User: The target is a cytochrome c domain-containing protein from Pseudomonadota.

Target sequence: MKRPPARAMLFVLAAGAALENAAAGDRELGEYLSTECVTCHRASGAAQGIPKITGWPEDQFIAVMNAYKDKQRDNPVMQTIAGRLEAGDIAALAAYFRTQK

Starting antibody Fv: VH: QVQLVQSGAEVKKPGASVKVSCKAFGYTFTDHSIHWVRQAPGQGLEWVGWIQLESGYTNYAQKFQGRVTMTRDTSISTAYMELSRLRSDDTAVYYCARLNSSFDGGQFLAYWGQGTMVTVSS VL: DIQMTQSPSSVSASVGDRVTIACRASQSVFIFLNWYQQRPGKAPQLLIYATDDLQSGVPSRFSGSGSGTDFTLTINSLQPEDFATYYCQQYLGASRTFGGGTKLEIK

Folding the sequences together gives this model.
Amino acid sequence: MKRPPARAMLFVLAAGAALENAAAGDRELGEYLSTECVTCHRASGAAQGIPKITGWPEDQFIAVMNAYKDKQRDNPVMQTIAGRLEAGDIAALAAYFRTQK
Amino acid sequence: QVQLVQSGAEVKKPGASVKVSCKAFGYTFTDHSIHWVRQAPGQGLEWVGWIQLESGYTNYAQKFQGRVTMTRDTSISTAYMELSRLRSDDTAVYYCARLNSSFDGGQFLAYWGQGTMVTVSS
Amino acid sequence: DIQMTQSPSSVSASVGDRVTIACRASQSVFIFLNWYQQRPGKAPQLLIYATDDLQSGVPSRFSGSGSGTDFTLTINSLQPEDFATYYCQQYLGASRTFGGGTKLEIK
């Protein structure tokens, strides 16, 4: 798993590079992380009752993932997955999937 | 074939407790959760809560907090719901149910037990 | 908890009619709404999940629509086996709640 180069790279000496690194990573990080999601959440794979997650509003995506992380939403597989993600990872995935179709 | 088989009807007095069982067949018991839903005579469906069968983690509807306990015995593939301090308005059919699959993000109850009638009367 | 309100509570209709049943949530549930059918003396059965996705084996005369707080189940060309009670159920967040049900009666 690789974050955009800017992160290997929070060694940038200037504070501007650190800010740029944090802001620039959201959708790119989301795309990188999404590869694990699409093994089950395939665009054509809804036949198994696994929902299509593309196009969701960011706030709804984040709310659902946090519900899994907090074990308020049933599904042990998704609870395990959400439990391994940090809030920034979830926000990045939400930003990425919002633009996908 | 997925099947959920529940214990028989119960008649209880107010203030007592009841424990309903739900034995699962045809799938790996601990891969799924069991939900409990009740239906008073002539009334609608009311969700009581769920238990994850691997971990034992539970989530109860707020109305039942403090009165309901959900447990399981994984060695016999059986889930239990116990309701205490029974009142006459707890008279209902109690169903156990399971989601369609462990990957189901739709959160729908696809498999239902036959129901257990619990009657609370003085 | 999120309150689910169904309307009407009952409806009388004839075979061949088109019927709509409404479900309203007290706060947005996005698309996380299921519809169940319950025939007399039977456990409920899933008809529709995620607002508008038909469960396998459900006739195409059933359809769902909506998002946010307002949802509709539509049954086109009612058949004798469609006379039952219908429940919506939300599944956003911490708990699940059912609507109060809509009883669909003959005539």
């Amino acid at each position: 798993m690789k974050r955009p180069p800017a992160r290997a790279m929070l060694f940038v000496l200037a504070a501007g590079a650190a800010l740029e690194n944090a802001a620039a990573g959201d959708r790119e990080l989301g795309e990188y992380l999404s590869t694990e999601c699409v093994t089950c959440h395939r665009a054509s794979g809804a036949a198994q009752g696994i929902p299509k997650i593309t196009g969701w509003p960011e706030d709804q995506f984040i709310a659902v993932m946090n519900a899994y992380k907090d074990k308020q939403r049933d599904n042990p597989v998704m609870q395990t997955i959400a439990g391994r993600l940090e809030a920034g990872d979830i926000a990045a995935l939400a930003a990425y999937f919002r633009t996908q179709k | 074939q997925v099947q959920l088989v529940q214990s028989g009807a119960e008649v209880k007095k107010p203030g007592a407790s009841v424990k309903v069982s739900c034995k699962a067949f045809g799938y790996t018991f601990t891969d799924h959760s069991i939900h409990w839903v009740r239906q008073a005579p002539g009334q609608g469906l009311e969700w009581v809560g769920w238990i994850q069968l691997e971990s034992g983690y539970t989530n109860y509807a707020q109305k039942f907090q403090g009165r309901v306990t959900m447990t399981r015995d994984t060695s016999i593939s059986t889930a239990y719901m116990e309701l205490s301090r029974l009142r006459s308005d707890d008279t209902a059919v109690y169903y156990c149910a399971r989601l369609n699959s462990s990957f189901d993000g739709g959160q729908f109850l696809a498999y239902w037990g036959q129901g257990t009638m619990v009657t609370v009367s003085s | 908890d999120i309150q689910m309100t169904q309307s009407p509570s009952s409806v009388s209709a004839s075979v061949g009619d088109r019927v709509t049943i409404a479900c309203r949530a007290s706060q947005s549930v996005f698309i996380f709404l299921n519809w169940y059918q319950q025939r007399p003396g039977k456990a409920p059965q899933l008809l529709i999940y995620a607002t508008d996705d038909l469960q396998s084996g459900v006739p195409s005369r059933f359809s769902g629509s909506g998002s946010g707080t307002d949802f509709t189940l539509t049954i086109n060309s009612l058949q004798p086996e469609d006379f039952a009670t219908y429940y919506c159920q939300q599944y956003l967040g911490a708990s699940r709640t059912f609507g109060g049900g809509t009883k669909l009666e003959i005539k």

Model: The structures and binding effects discussed here are computed predictions, so experiments might show something different.

User: Numbering along each chain, what does heavy Ser101 to His in CDR-H3 do?

Model: This mutant is predicted to bind worse than the start. Serine only grazes target Gln48, and with histidine the complex cannot be placed reliably, so the contacts offer no explanation.

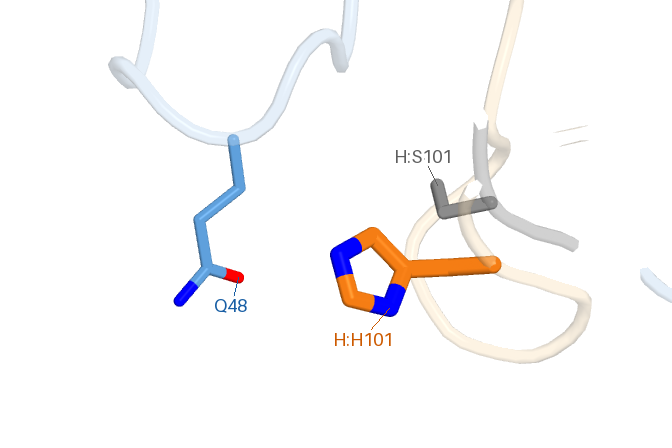
Heavy Ser101 to His near target Gln48, with the old side chain gray, the new one orange and the target blue. Each close-up shows one of several predicted models, with close polar atoms joined by dashes; the text follows the consensus of the predictions, so the two can differ.

User: And heavy Asp104 to Thr, in the same loop?

Model: Predicted affinity decreases, so the start remains the working design. Aspartate makes only marginal contact with target Gly49 and Asn75. The mutant's pose is uncertain, leaving the cause open.

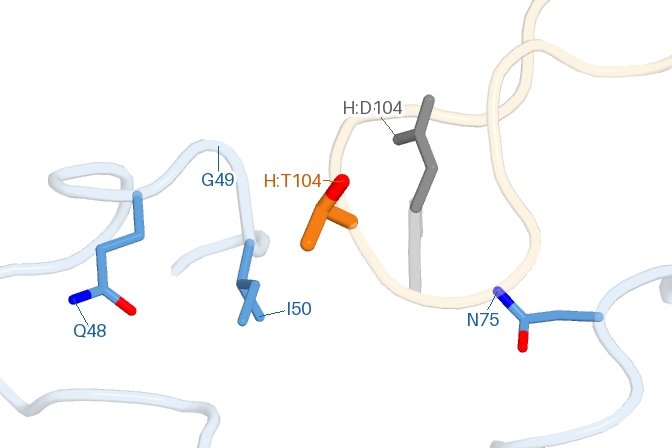
Heavy Asp104 to Thr, with target Gln48, Gly49, Ile50 and Asn75.

User: What if heavy Ser101 to His is paired with light Tyr91 to Asp in CDR-L3?

Model: Computed binding goes up, and both substitutions enter the working design. Light residue 91 keeps its backbone hydrogen bond to target Arg73, while heavy His101 brushes target Gly49, Asp74 and Asn75. The pose shifts: heavy Phe103 moves from target Ile50 to Ala46 and Pro51, and heavy Asn59 switches its hydrogen bond from target Gln72 to the Lys71 backbone. Since the histidine alone is a predicted loss, the aspartate appears to make the difference, perhaps by placing negative charge near target Arg73.

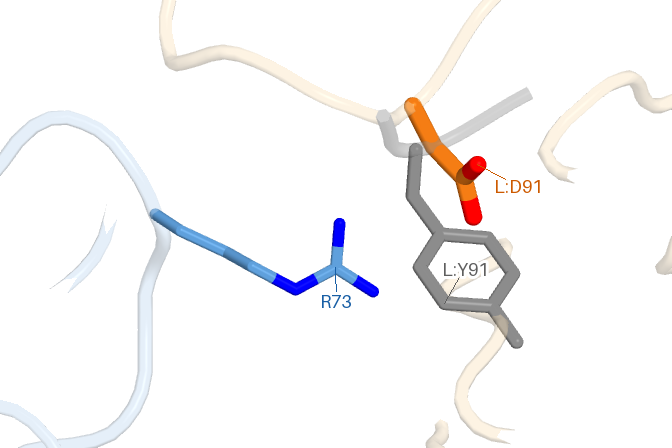
Light Tyr91 to Asp beside target Arg73.

User: How does heavy Ser33 to Asn in CDR-H1 fare?

Model: The modelled interface deteriorates, and serine stays. Both residues hydrogen-bond to target Asp74, and asparagine also rests against it. However, the pose moves, and heavy Gln52 loses its contacts with target Asp74 and Pro76. The larger side chain may crowd this polar cluster.

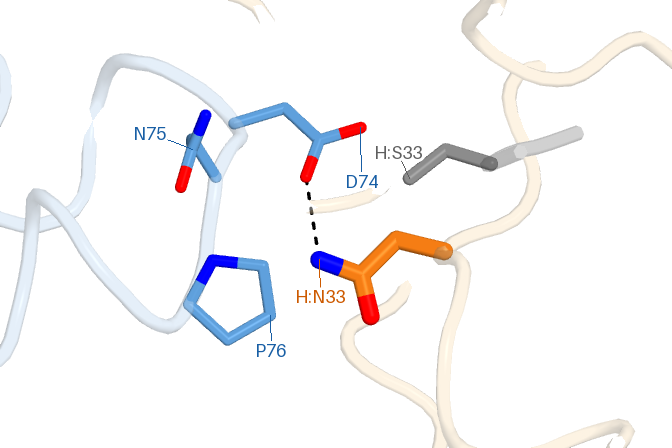
Heavy Ser33 to Asn, with target Asp74, Asn75 and Pro76.

User: What about light Phe30 to Asn in CDR-L1?

Model: That is a predicted loss. Phenylalanine lies across target Asp59, Gln60 and Ala63, whereas asparagine engages only Gln60, albeit with a hydrogen bond, and the pose shifts. Broad coverage of this helix seems worth more than one polar contact.

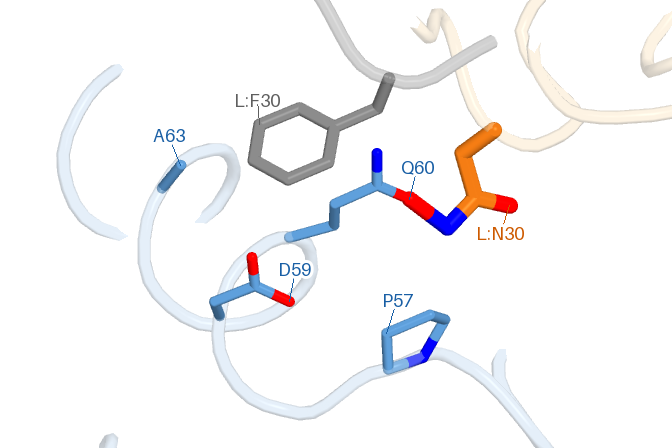
Light Phe30 to Asn, with target Pro57, Asp59, Gln60 and Ala63.

User: Suppose CDR-H3 takes both heavy Leu99 to Ile and heavy Phe103 to Tyr.

Model: Computed binding goes down, so neither is kept. Heavy residue 99 moves from target Asp74 to Asn75. Phenylalanine sits against target Ala46, Pro51 and Lys52, with a backbone-to-backbone hydrogen bond to Lys52, but tyrosine trades all this for target Ile50 in an altered pose. Either substitution could be responsible.

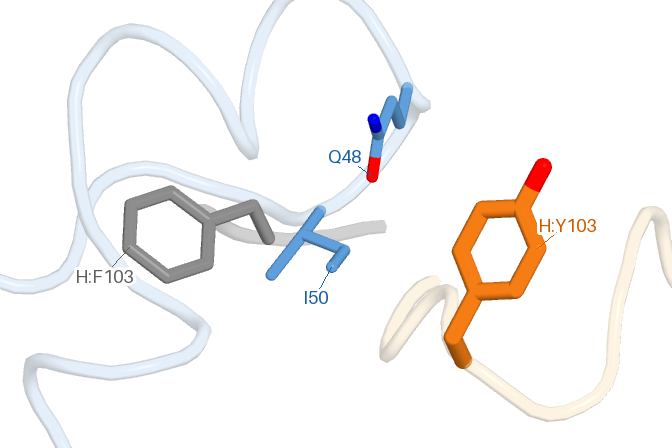
Heavy Phe103 to Tyr near target Gln48 and Ile50, with the old binder laid onto the new pose.

User: What happens with heavy Tyr57 to Phe in CDR-H2?

Model: Predicted affinity is about the same. Either ring lies against target Lys71, which suggests the hydroxyl contributes little. The working design keeps tyrosine.

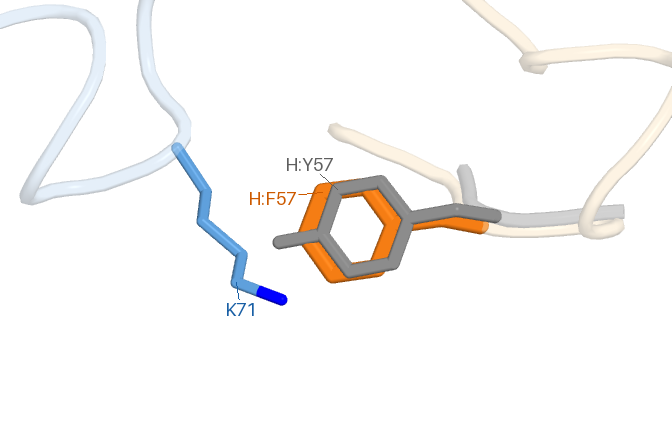
Heavy Tyr57 to Phe beside target Lys71.

User: And heavy Leu99 to Thr?

Model: The mutant is predicted to bind worse. Leucine presses against target Asp74, which the shorter threonine hardly reaches. The binder also shifts, and heavy Phe103 loses its packing with target Ala46 and Pro51 and its backbone bond to Lys52. Leucine's length and shape may help seat CDR-H3.

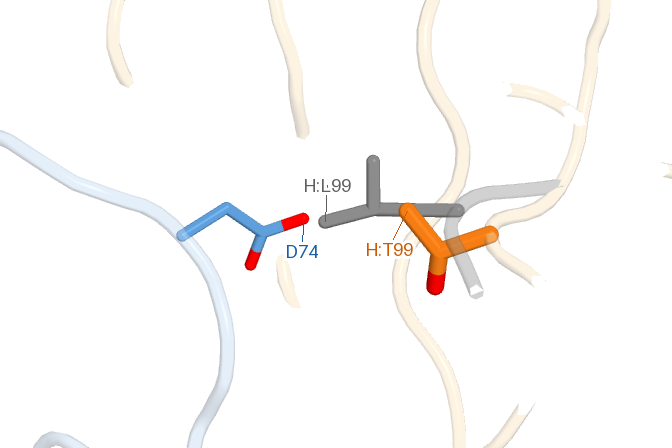
Heavy Leu99 to Thr near target Asp74, with the old binder superposed on the new pose.

User: What does heavy Gln52 to Thr do in CDR-H2?

Model: Predicted affinity decreases, so glutamine remains. It hydrogen-bonds to target Asp74 and Gln79 and leans on Pro76. Threonine retains only the proline contact, probably because it is too short to bridge the polar partners.

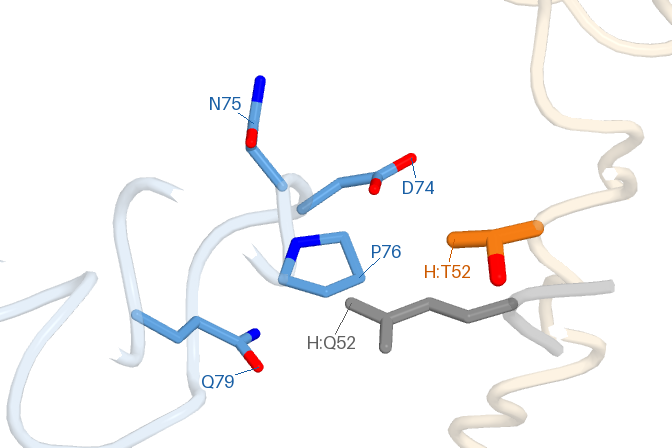
Heavy Gln52 to Thr, with target Asp74, Asn75, Pro76 and Gln79.

User: How about heavy Asp104 to Phe?

Model: The predicted loss is large. In the working design, aspartate just skims target Pro51 and Trp56, and the mutant has no trustworthy pose to explain the drop. With threonine also unfavorable here, aspartate may support the loop's shape or charge balance.

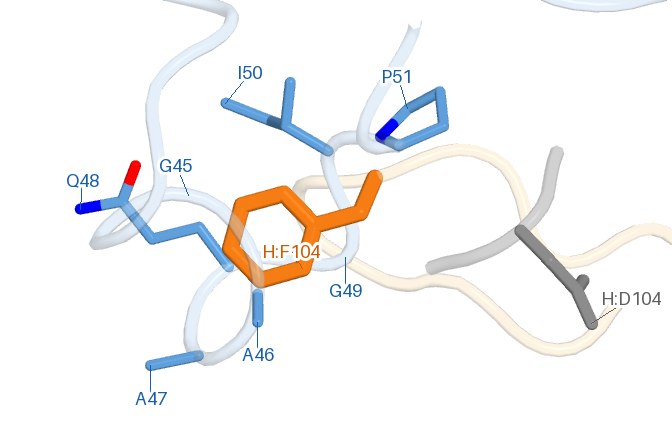
Heavy Asp104 to Phe near target Gly45 through Pro51, with the mutant laid onto the earlier design's pose.

User: What comes of light Arg96 to Tyr in CDR-L3?

Model: Computed binding goes up sharply, and tyrosine joins the working design. Arginine only brushes target Gln72, Arg73 and Asp74. Tyrosine hydrogen-bonds to the target Asp74 backbone, and heavy His35 gains a hydrogen bond to the same residue. Removing a positive charge near target Arg73 may also relieve repulsion.

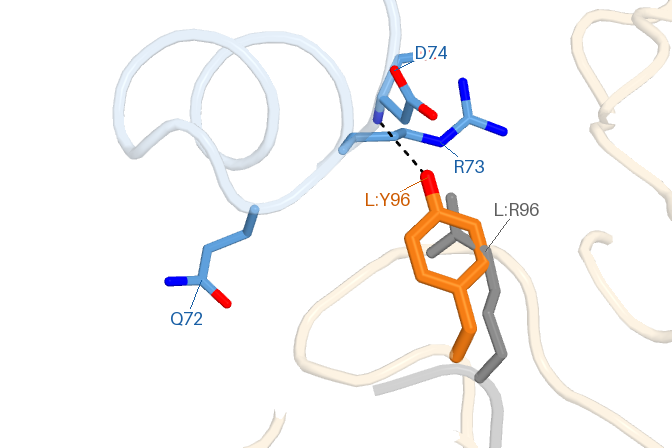
Light Arg96 to Tyr, with target Gln72, Arg73 and Asp74.

User: And heavy Gln107 to Glu in CDR-H3?

Model: The modelled interface deteriorates greatly, so glutamine stays. Both residues lie against target Arg73. Glutamate adds a salt bridge to it and a hydrogen bond to target Tyr68, but loses glutamine's bond to the target Asp74 backbone. An amide can donate a hydrogen bond and a carboxylate cannot. That difference, plus the cost of burying a charge, may outweigh the new contacts.

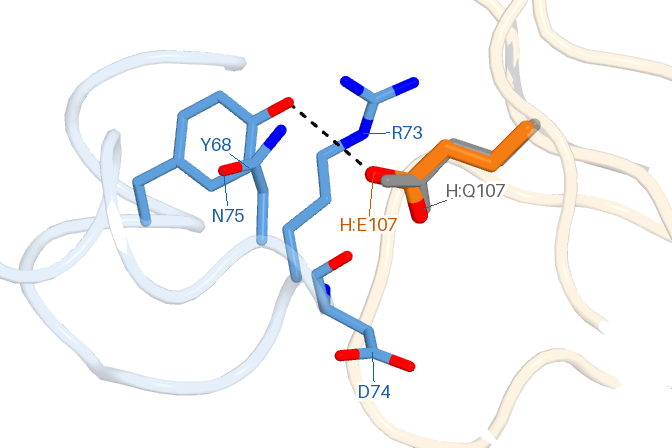
Heavy Gln107 to Glu, with target Tyr68, Arg73, Asp74 and Asn75.

User: What about light Gly93 to Tyr in CDR-L3?

Model: Predicted affinity increases, and the substitution is carried forward. Glycine scarcely meets target Gln72, while tyrosine rests against both Gln72 and Ala67. Heavy Trp50 also gains contact with target Gln72 and Arg73. The added packing apparently more than offsets losing light Asp91's salt bridge to target Arg73 and light Leu92's contact with target Val64.

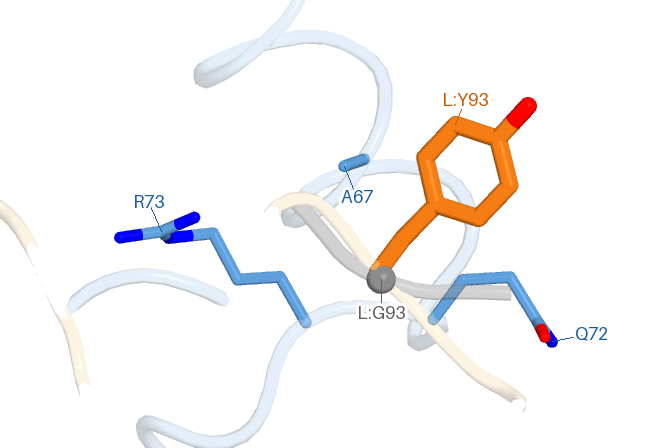
Light Gly93 to Tyr, with target Ala67, Gln72 and Arg73.

User: How do heavy Trp50 to Phe in CDR-H2 and heavy Leu99 to Arg fare together?

Model: The pair is predicted to bind worse and is set aside. Tryptophan spans target Gln72, Arg73 and Asp74, but the smaller phenylalanine reaches only Asp74. Arginine keeps leucine's contact with target Asp74 and adds a salt bridge and a hydrogen bond to its backbone. Meanwhile, heavy Phe103 lets go of target Ala46 and Lys52. Lost packing may dominate, though the two substitutions cannot be judged separately.

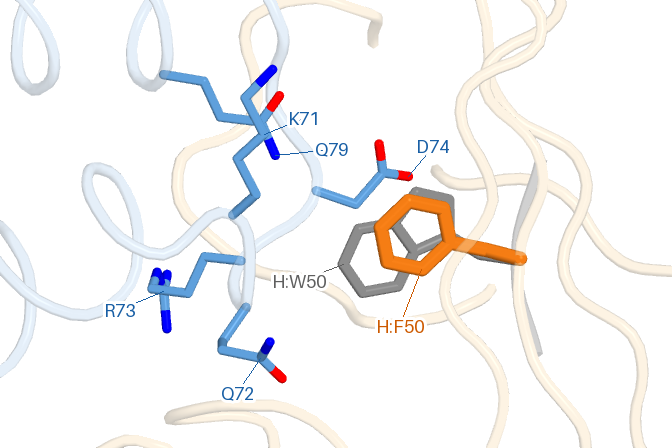
Heavy Trp50 to Phe, with target Lys71 through Asp74 and Gln79.

User: And heavy Ser102 to Met in CDR-H3?

Model: Computed binding goes down, and serine stays. It lightly touches target Gly49 and Pro51, whereas methionine finds no consistent partner. Heavy Leu99 loses contact with target Asp74, and heavy Phe103 loses target Ala46 and its backbone bond to Lys52. The longer side chain may unsettle the loop.

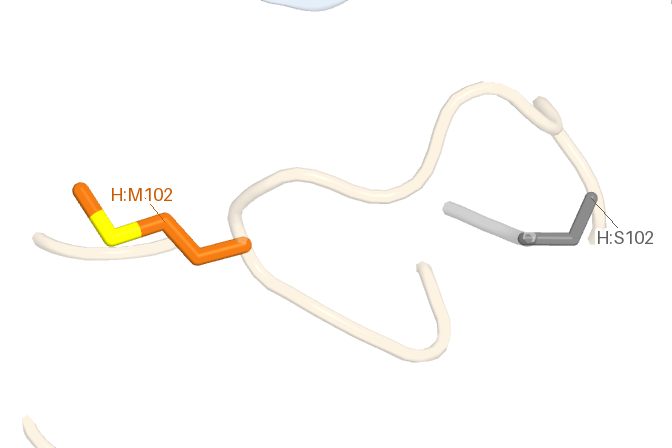
Heavy Ser102 to Met, with the old binder laid onto the new pose and no target residue close enough to draw.

User: Which design is best overall?

Model: The working design with heavy Ser101 to His, light Tyr91 to Asp, light Gly93 to Tyr and light Arg96 to Tyr. It is predicted to bind far better than the start, and its interface is modelled with confidence.

Final sequence: VH: QVQLVQSGAEVKKPGASVKVSCKAFGYTFTDHSIHWVRQAPGQGLEWVGWIQLESGYTNYAQKFQGRVTMTRDTSISTAYMELSRLRSDDTAVYYCARLNHSFDGGQFLAYWGQGTMVTVSS VL: DIQMTQSPSSVSASVGDRVTIACRASQSVFIFLNWYQQRPGKAPQLLIYATDDLQSGVPSRFSGSGSGTDFTLTINSLQPEDFATYYCQQDLYASYTFGGGTKLEIK

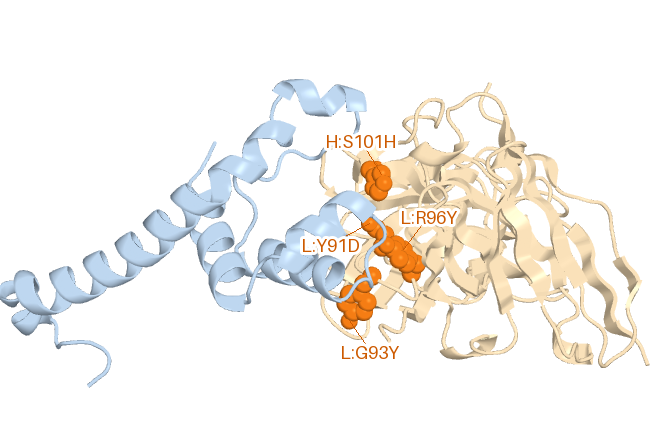
The whole final complex, with the target pale blue, the binder pale orange and side chains that differ from the start as orange spheres.

User: What does this target want from a binder?

Model: The predictions favor surrounding the target's Lys71 to Asp74 loop with neutral hydrogen-bonding groups. Heavy Ser33, His35 and Gln52 engage target Asp74, while heavy Gln107 and light Tyr96 hold its backbone and heavy Leu99 supplies packing. Near target Arg73, they favor aspartate at light 91, at least alongside heavy His101, and tyrosine over arginine at light 96.

They also favor aromatic rings on and around that loop. Heavy Trp50 covers target Gln72 to Asp74, tyrosine or phenylalanine at heavy 57 meets target Lys71, and heavy Phe103 reaches target Ala46, Pro51 and Lys52. Light Phe30, Phe32 and Tyr93 line the target helix from Asp59 to Ala67.

The predictions argue against shortening heavy Gln52, heavy Leu99 or light Phe30, enlarging heavy Ser33 or Ser102, and treating heavy Asp104 as expendable because its contacts are faint. They also disfavor trading heavy Gln107's hydrogen bond to the target backbone for a salt bridge.